# Mutational analysis of a nanobody designed against a Collinsella RelE/ParE toxin

The target is a type II toxin-antitoxin system RelE/ParE family toxin from Collinsella.

Target sequence: MRSVVYADNFADNVAAIYSHRVLSLLDRRLAAIESHPFIGNPNVRPSLTERFGPTLRTFPVPPYTIVYRYDDERDRLEFLSLPYDHSVW

Starting nanobody, numbered sequentially along the chain: EVQLVESGGGLVQPGGSLTLSCAASGSIDSVNLEAWYRQAPGKKRELVAGILGTGFAYYMDSVKGRFTISRDNAKNSVYLQMNSLRAEDTAVYYCAAPVEQSGELKDYWGQGTLVTVSS

The predicted pose of the binder on its target:
């Protein structure tokens, strides 16, 4: 079925979140992306593509942004980073 | 209403292991995210590990590689396996579950279980 991978950097970002409200929202957004990988914004900054490679999408979880990749051919979903808004931009 | 009950705390030597359990009961259908926190005397409560409804687990840096959080949905329980324990792991450990009720987020907490790591 669908392969889902969480990068160590993503896990580190999640562990720094103190707000249960933000964590609860993140949980729902991750579930939504796992069900419908195309819902994230494919128009990402060149700096993200340079760092993580091609075919990225983003989805907000204010004040953070989920950065992920979906490989349609392999049905593989990778959660790569969860930067604080504008900290990566 | 959700009730959380921790168990498994105790006295252990450095390098030892303990397994903590957090059993949830009551209106548990809305419980998805669960986390373990700890508070040492004179310190602020800090996150130890959490597990999302998707099954994704996350850990504070000082416990990575030593602690493992897991969930058993059949028993409505979350476990914290603690290995390679150190004196600085001494604390009261709490499990928590934030739950949405009527559009509001409510945090449920257990009463805590004491872990003492001492020679």
């Amino acid at each position: 079925m669908r392969s889902v991978v969480y990068a160590d950097n993503f896990a580190d970002n999640v562990a720094a979140i103190y707000s249960h409200r933000v964590l609860s929202l993140l949980d729902r957004r991750l579930a939504a992306i796992e069900s419908h990988p195309f819902i994230g914004n494919p128009n990402v900054r060149p700096s993200l593509t340079e760092r993580f490679g091609p075919t990225l999408r983003t989805f907000p979880v204010p004040p953070y942004t989920i950065v992920y990749r979906y490989d349609d051919e392999r049905d593989r979903l990778e959660f790569l980073s969860l930067p604080y808004d504008h900290s990566v931009w | 209403e959700v009730q959380l009950v921790e168990s498994g705390g105790g006295l252990v030597q450095p390098g030892g292991s303990l397994t903590l359990s957090c059993a949830a009961s009551g209106s548990i259908d809305s419980v998805n995210l669960e986390a373990w926190y700890r508070q040492a005397p004179g310190k602020k409560r800090e996150l130890v590990a959490g597990i999302l409804g998707t099954g994704f687990a996350y850990y504070m840096d000082s416990v990575k590689g030593r602690f493992t959080i897991s969930r058993d949905n059949a028993k409505n329980s979350v476990y914290l396996q603690m290995n390679s324990l150190r004196a600085e792991d001494t604390a009261v450990y709490y499990c928590a579950a934030p739950v949405e009720q009527s559009g509001e987020l409510k945090d449920y907490w257990g009463q805590g279980t004491l872990v003492t790591v001492s020679s």

All structures and effects on binding described here come from computation rather than experiment.

## 1. Y58F

Predicted binding by the Y58F variant falls far behind that of the starting design, which remains the working design. Tyr58, in CDR2, rests against target Val14 and Ala15, whereas the variant cannot be placed reliably on the toxin. Phenylalanine lacks only the hydroxyl, and the original contacts do not explain so large an effect.

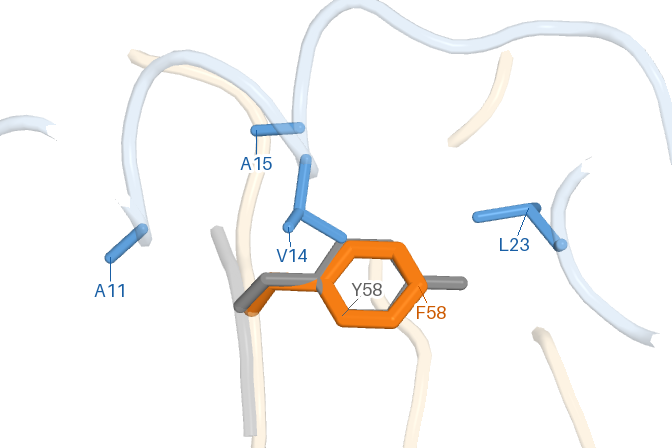
Y58F near target Ala11, Val14, Ala15 and Leu23, with the old side chain gray, the new one orange and target residues blue. The close-ups each come from a single predicted structure, whose polar contacts are dashed; the text follows the consensus of the predictions, so the two can differ.

## 2. P98I/E100L/D107E

If P98I/E100L/D107E is introduced into CDR3, predicted binding improves, and this variant becomes the working design. Glu100 formed a salt bridge with target Arg28; Leu100 instead lies against Ser24, Leu25 and Arg28, with a backbone hydrogen bond to the arginine. Ile98 preserves packing on target His20, while Glu107 keeps only the hydrogen bond to it. Elsewhere, binder Asn32 engages target Ser24 and Asp27, and binder Leu47 leaves target Ala15. Broader packing may outweigh the lost charge pair, although no single mutation can be credited.

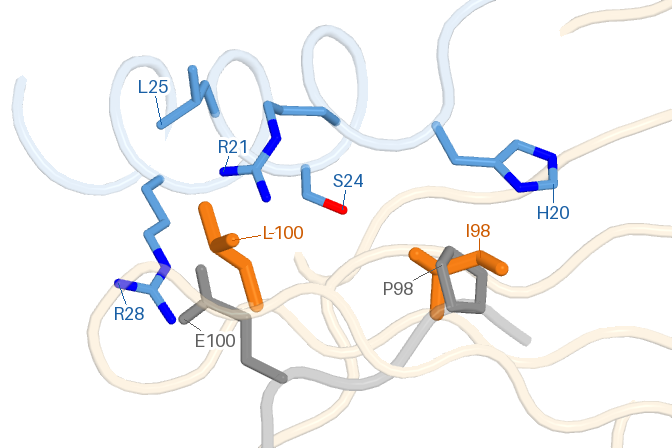
E100L and P98I with target His20, Arg21, Ser24, Leu25 and Arg28.

## 3. T54L

It would seem that T54L leaves predicted affinity much lower. In CDR2, Leu54 retains threonine's backbone hydrogen bond to target Asp27 and its contacts with Leu30 and Ala31, and adds packing on Asp27. However, binder Leu100 loses target Ser24 and Leu25 and its backbone bond to Arg28. The longer side chain may shift the nanobody at the expense of CDR3.

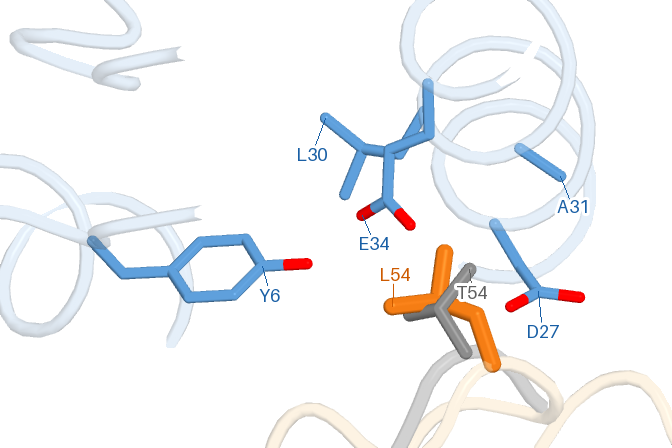
T54L with target Tyr6, Asp27, Leu30, Ala31 and Glu34.

## 4. I98T

The I98T variant is predicted to trail the working design by a wide margin. Ile98 sits against target His20, but with threonine no dependable binding mode emerges. A smaller, more polar side chain plausibly offers the histidine ring a poorer surface.

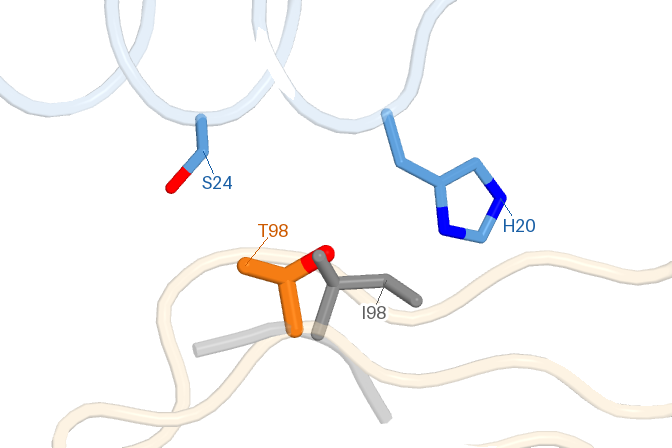
I98T beside target His20 and Ser24.

## 5. G53R/T54N/Y58I/L100D

With G53R/T54N/Y58I/L100D, the computed verdict is severe impairment. In the working design, Gly53 and Thr54 make backbone hydrogen bonds to target Asp27, Tyr58 covers target Val14, Ala15 and Leu23, and Leu100 meets target Ser24, Leu25 and Arg28. The variant has no well-defined placement. Crowding by Arg53 and loss of nonpolar surface at position 100 are possible causes that cannot be separated from the other changes.

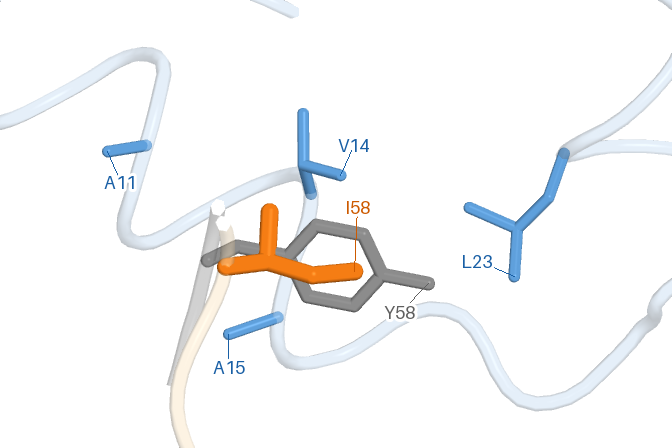
Y58I with target Ala11, Val14, Ala15 and Leu23, the variant superimposed on the earlier design's pose.

## 6. Y58K

Y58K appears to leave modelled affinity far lower. The ring of binder Tyr58 lies on a nonpolar patch formed by target Val14, Ala15 and Leu23, and the lysine variant yields no trustworthy complex. A flexible, charged side chain is probably ill suited to that surface.

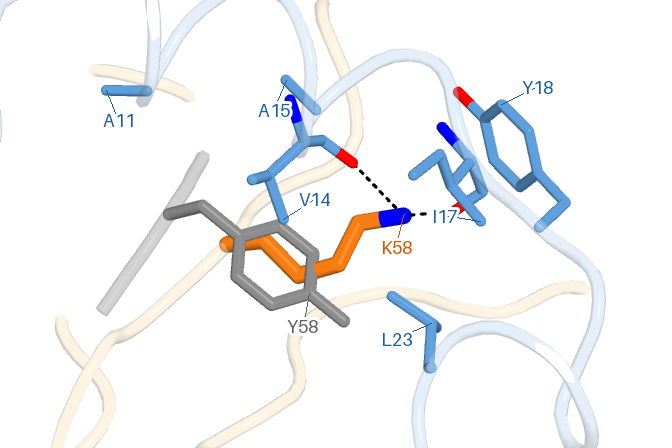
Y58K with target Ala11, Val14, Ala15, Ile17, Tyr18 and Leu23.

## 7. E34T/F56L/Y58R/I98V

Expected binding by E34T/F56L/Y58R/I98V lags far behind that of the working design. Binder Glu34, in CDR1, has no persistent target contact, but Phe56 in CDR2 spans target Tyr6, Phe10, Ala11 and Val14. The variant, whose orientation is uncertain, removes that ring, puts a charge at position 58 and shortens the side chain facing target His20. Any of these could contribute.

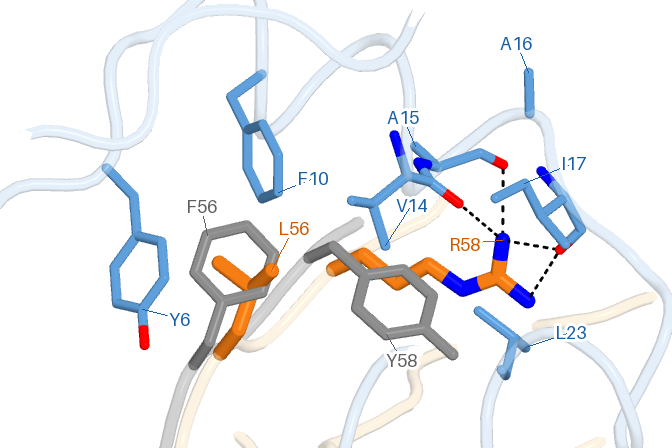
Y58R and F56L with target Tyr6, Phe10, Val14, Ala15, Ala16, Ile17 and Leu23.

## 8. V31I/L52H/G53N/F56Y

If V31I/L52H/G53N/F56Y is introduced, predicted binding deteriorates sharply. Binder Val31 only grazes target Asp27, while Leu52 leans on target Leu26 and Asp27, and Gly53 bonds to that aspartate through the backbone. No convincing complex is obtained after mutation. Added bulk around the aspartate, or a hydroxyl on the ring at position 56, may be hard to accommodate.

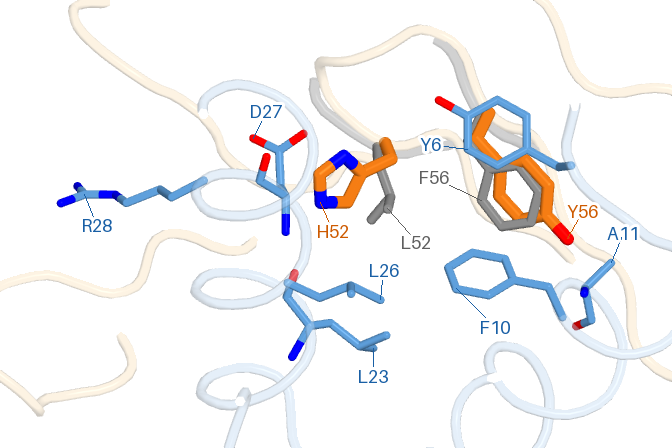
L52H and F56Y, overlaid on the earlier design's pose, with target Tyr6, Phe10, Ala11, Leu23, Leu26, Asp27 and Arg28.

## 9. N32I/L100Y/E104K

It would seem that N32I/L100Y/E104K greatly lowers computed affinity. Asn32 in CDR1 touches target Ser24 and hydrogen-bonds to Asp27, a bond that an isoleucine side chain cannot make. Tyr100 brings a larger ring to the site at target Leu25 and Arg28, and Lys104 reverses a CDR3 charge that had no steady partner. With the variant's placement unresolved, the cause remains open.

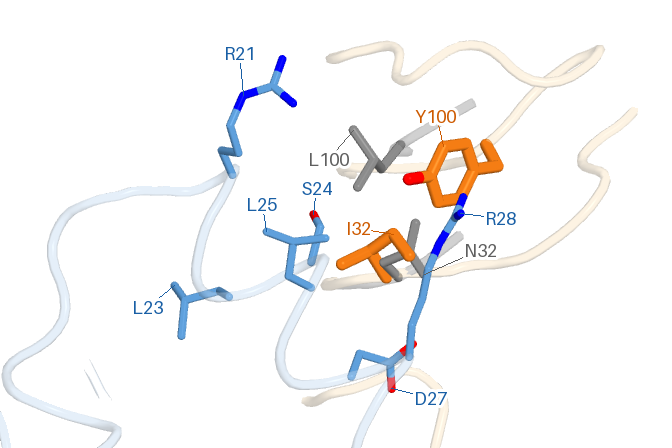
L100Y and N32I, overlaid on the earlier design's pose, with target Arg21, Leu23, Ser24, Leu25, Asp27 and Arg28.

## 10. I98N

Predicted binding by the I98N variant falls far short of the working design's. The contact between binder Ile98 and target His20 gives way to an uncertain complex, as it does with threonine. Together these variants suggest that small polar side chains are unsuitable here.

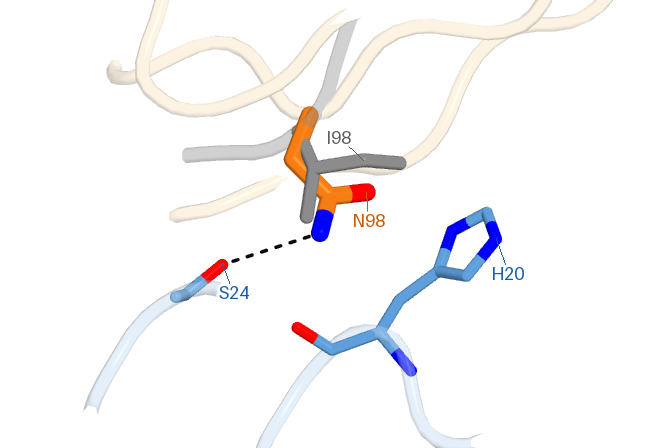
I98N beside target His20 and Ser24.

## 11. G53S/F56Y/Y58H

When G53S/F56Y/Y58H is introduced into CDR2, the prediction is a large impairment. The nanobody adopts a different pose, in which Ser53 has no lasting contact, Tyr56 meets target Pro42 and hydrogen-bonds to Asn43, and His58 meets target Phe38 and hydrogen-bonds to Asp72. These contacts apparently fail to replace those around target Val14 and Asp27, and which mutation drives the move is unknown.

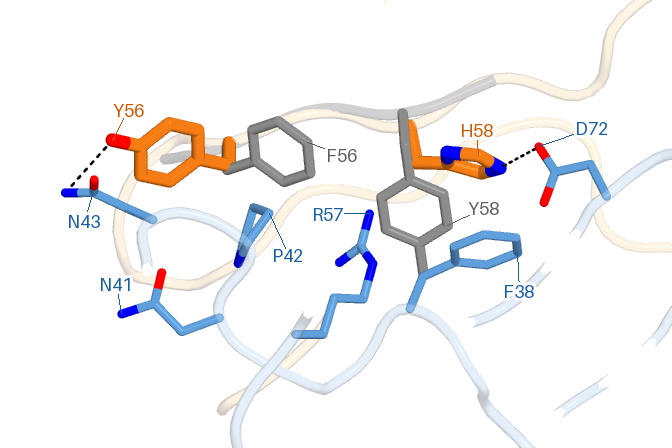
F56Y and Y58H with target Phe38, Asn41, Pro42, Asn43, Arg57 and Asp72, the old binder superimposed on the new pose.

## 12. Y58F

Y58F, now made alongside P98I/E100L/D107E, appears to raise predicted affinity and is carried forward. Phe58 covers target Val14, Ala15 and Leu23 just as tyrosine did. Shedding the hydroxyl may suit this nonpolar patch, yet the same mutation is strongly disfavored in the starting design. Its benefit therefore depends on the CDR3 background, in a way the unchanged contacts do not explain.

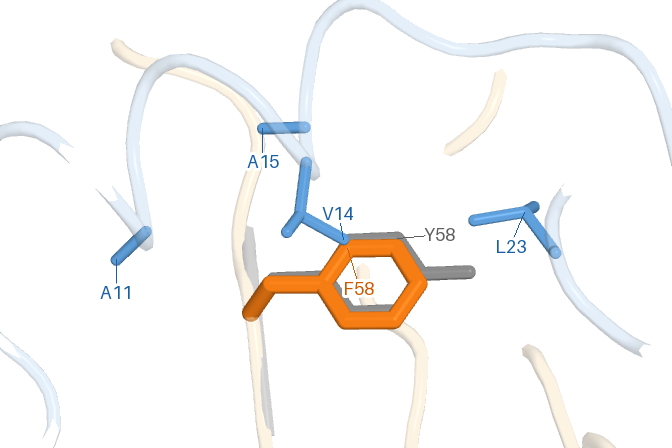
Y58F with target Ala11, Val14, Ala15 and Leu23.

## 13. F56A

Modelled binding by the F56A variant is far weaker than that of the working design. Alanine removes the ring that lies across target Tyr6, Phe10, Ala11 and Val14, and the nanobody no longer settles into a credible pose. In this background, CDR2 seems to rely on that packing.

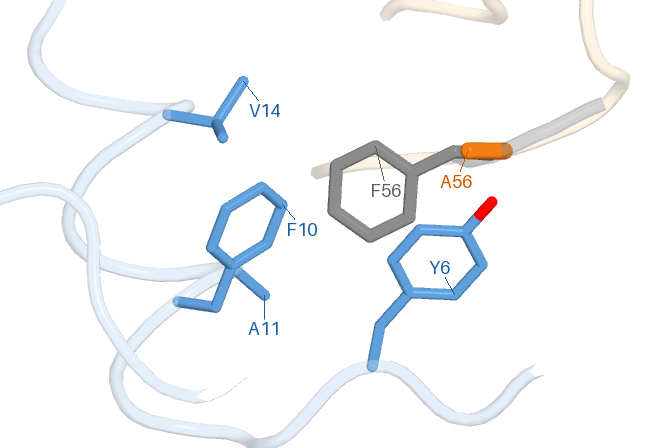
F56A, overlaid on the earlier design's pose, with target Tyr6, Phe10, Ala11 and Val14.

## 14. L100W

If L100W is introduced, binding is expected to suffer greatly. Trp100 lies against target Arg21 and Arg28 but gives up leucine's contacts with Ser24 and Leu25 and the backbone bond to Arg28. Binder Gly103 also loses its backbone bond to target Arg21, although Asn32 gains a hydrogen bond to target Ser24. The indole may be too large for CDR3 to sit closely on the helix.

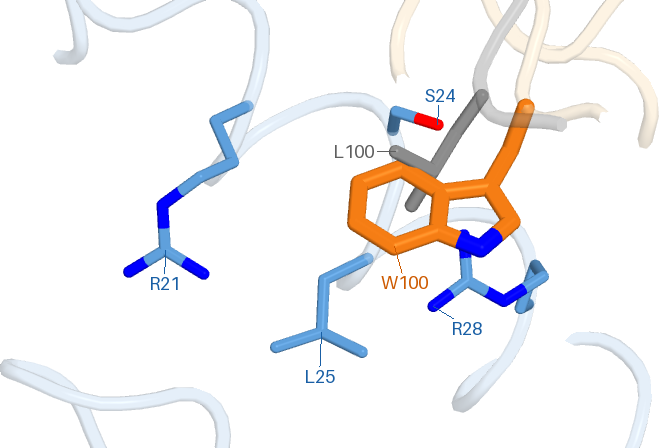
L100W with target Arg21, Ser24, Leu25 and Arg28.

## 15. G53S

It would seem that G53S leaves predicted affinity higher, and it joins the working design. Ser53 keeps the backbone hydrogen bond to target Asp27 and adds one through its side chain. Binder Thr54 reaches target Glu34 but loses its own backbone bond to Asp27, while binder Tyr37 and Leu52 lose packing on target His20 and Leu26, respectively. A small hydroxyl donor beside the carboxylate plausibly outweighs these losses.

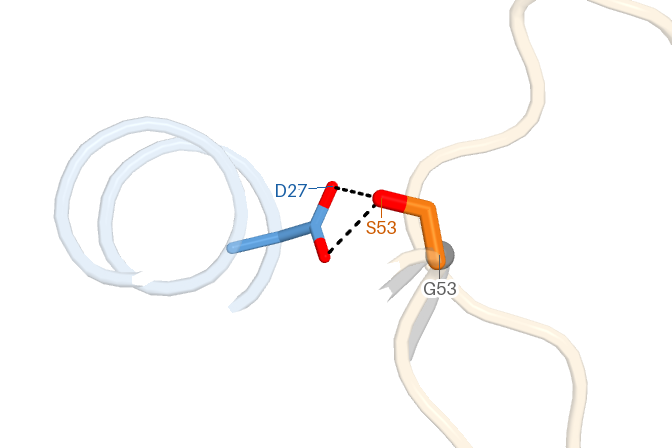
G53S beside target Asp27.

## 16. N32H/F56I/I98Y/L105A

Computed binding by N32H/F56I/I98Y/L105A trails far behind that of the working design. His32 retains asparagine's contacts and adds target Arg28, Tyr98 adds a hydrogen bond to target His20, and CDR2 regains some earlier contacts. Against this, Ile56 does not reach target Val14, Thr54 leaves target Glu34, and target His20 loses both packing from binder position 105 and its bond to Glu107. Poorer enclosure of the histidine may contribute, though no mutation is isolated.

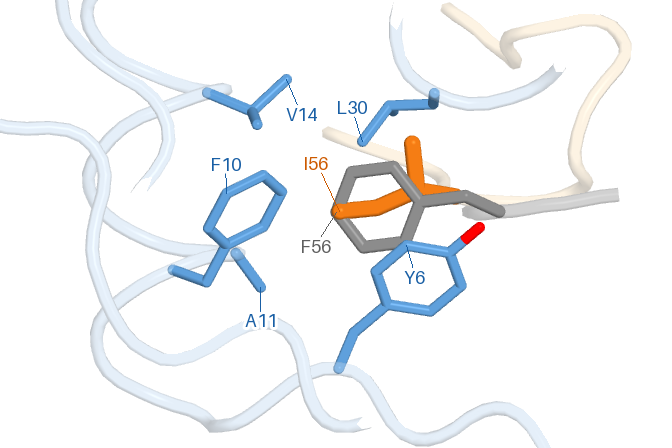
F56I with target Tyr6, Phe10, Ala11, Val14 and Leu30.

## 17. D29S/T54V/F56A/A57T

With D29S/T54V/F56A/A57T, the predicted verdict is improvement, and all four mutations are retained. Val54 keeps threonine's packing on target Leu30, Ala31 and Glu34 and gains backbone hydrogen bonds to Tyr6 and Asp27. Ala56 contacts only target Tyr6, Thr57 brushes target Ala11, and position 29 still has no regular partner. Binder Leu100 loses its packing on target Arg28, while a like-charge approach between binder Asp61 and target Asp12 disappears. Since F56A alone is strongly disfavored in an earlier background, the accompanying mutations or Ser53 presumably compensate, perhaps by reseating CDR2.

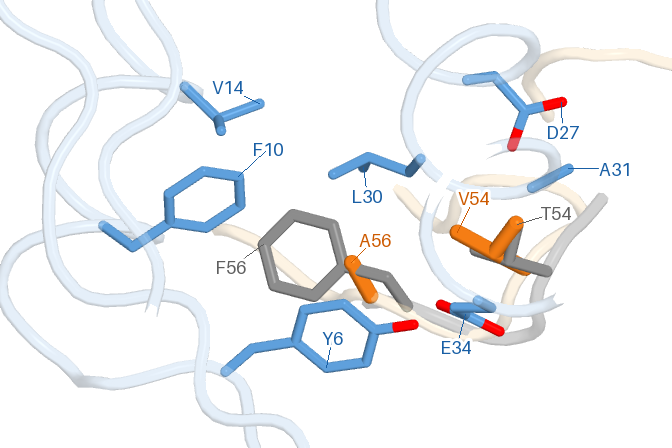
T54V and F56A with target Tyr6, Phe10, Val14, Asp27, Leu30, Ala31 and Glu34.

## 18. V54T/G55R/F58Y/L105K

V54T/G55R/F58Y/L105K seems to leave modelled affinity much lower. It adds polarity where binder Val54 meets target Leu30 and Ala31, and where Phe58 meets target Val14 and Ala15. It also replaces Gly55, which skims target Tyr6, with a bulky arginine, and Leu105 with a lysine that target Arg21 could repel. No reliable structure results to distinguish these possibilities.

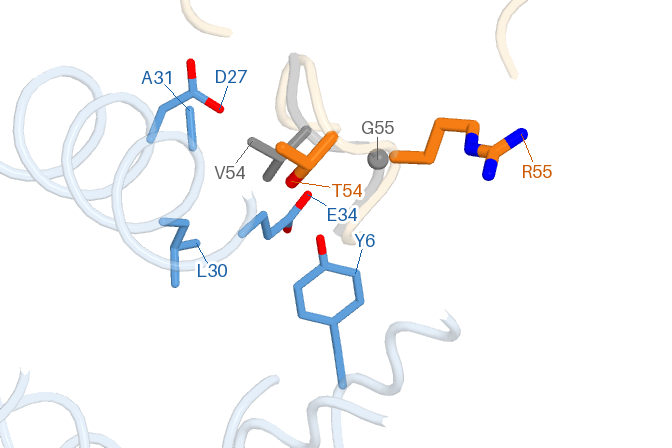
V54T and G55R, overlaid on the earlier design's pose, with target Tyr6, Asp27, Leu30, Ala31 and Glu34.

## 19. N32D

The N32D variant is predicted to bind far less well than the working design. Binder Asn32 contacts target Ser24 and hydrogen-bonds to Asp27, whereas Asp32 lies against target Ile39 in a different pose. Because the two side chains are similar in size, loss of the amide donor and repulsion by target Asp27 are the likely causes.

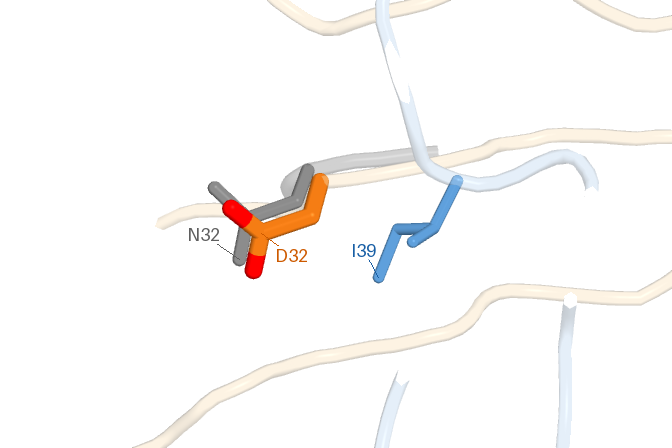
N32D with target Ile39, the old binder superimposed on the new pose.

## The resulting design and the target's preferences

The best design is variant 17, which carries D29S/G53S/T54V/F56A/A57T/Y58F/P98I/E100L/D107E. Its interface is modelled with confidence, and its predicted binding is far better than that of the starting nanobody.

Final sequence: EVQLVESGGGLVQPGGSLTLSCAASGSISSVNLEAWYRQAPGKKRELVAGILSVGATFYMDSVKGRFTISRDNAKNSVYLQMNSLRAEDTAVYYCAAIVLQSGELKEYWGQGTLVTVSS

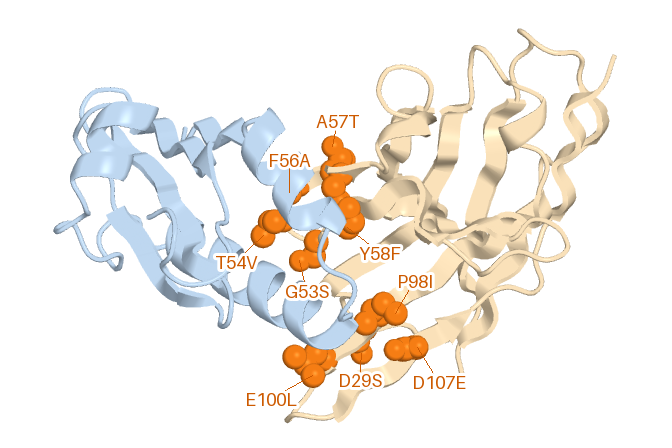
The final complex, with the target pale blue, the binder pale orange and side chains that differ from the start as orange spheres.

The predictions favor a binder that surrounds two polar residues on the target's helices, Asp27 and His20. At Asp27, they favor compact, neutral hydrogen-bond donors, binder Asn32 and Ser53, supported by Leu52 and the backbone at position 54. At His20, they favor nonpolar packing from binder Ile98 and Leu105, with hydrogen bonds from Tyr37 and Glu107.

Around these sites, the preferred side chains are largely hydrophobic: binder Val54 against target Leu30 and Ala31, Phe58 against target Val14 and Ala15, and Leu100 against target Ser24 and Leu25. The contact of binder Leu33 with target Leu23 and the salt bridge from binder Lys64 to target Asp12 persist, although neither is tested by mutation.

The predictions disfavor a negative charge at binder position 32, small polar residues at 98, a positive charge at 58, and the extra bulk of leucine at 54 or tryptophan at 100. Ala56 and Phe58 are favored only in suitable backgrounds, so each is best judged together with the rest of the binding loops.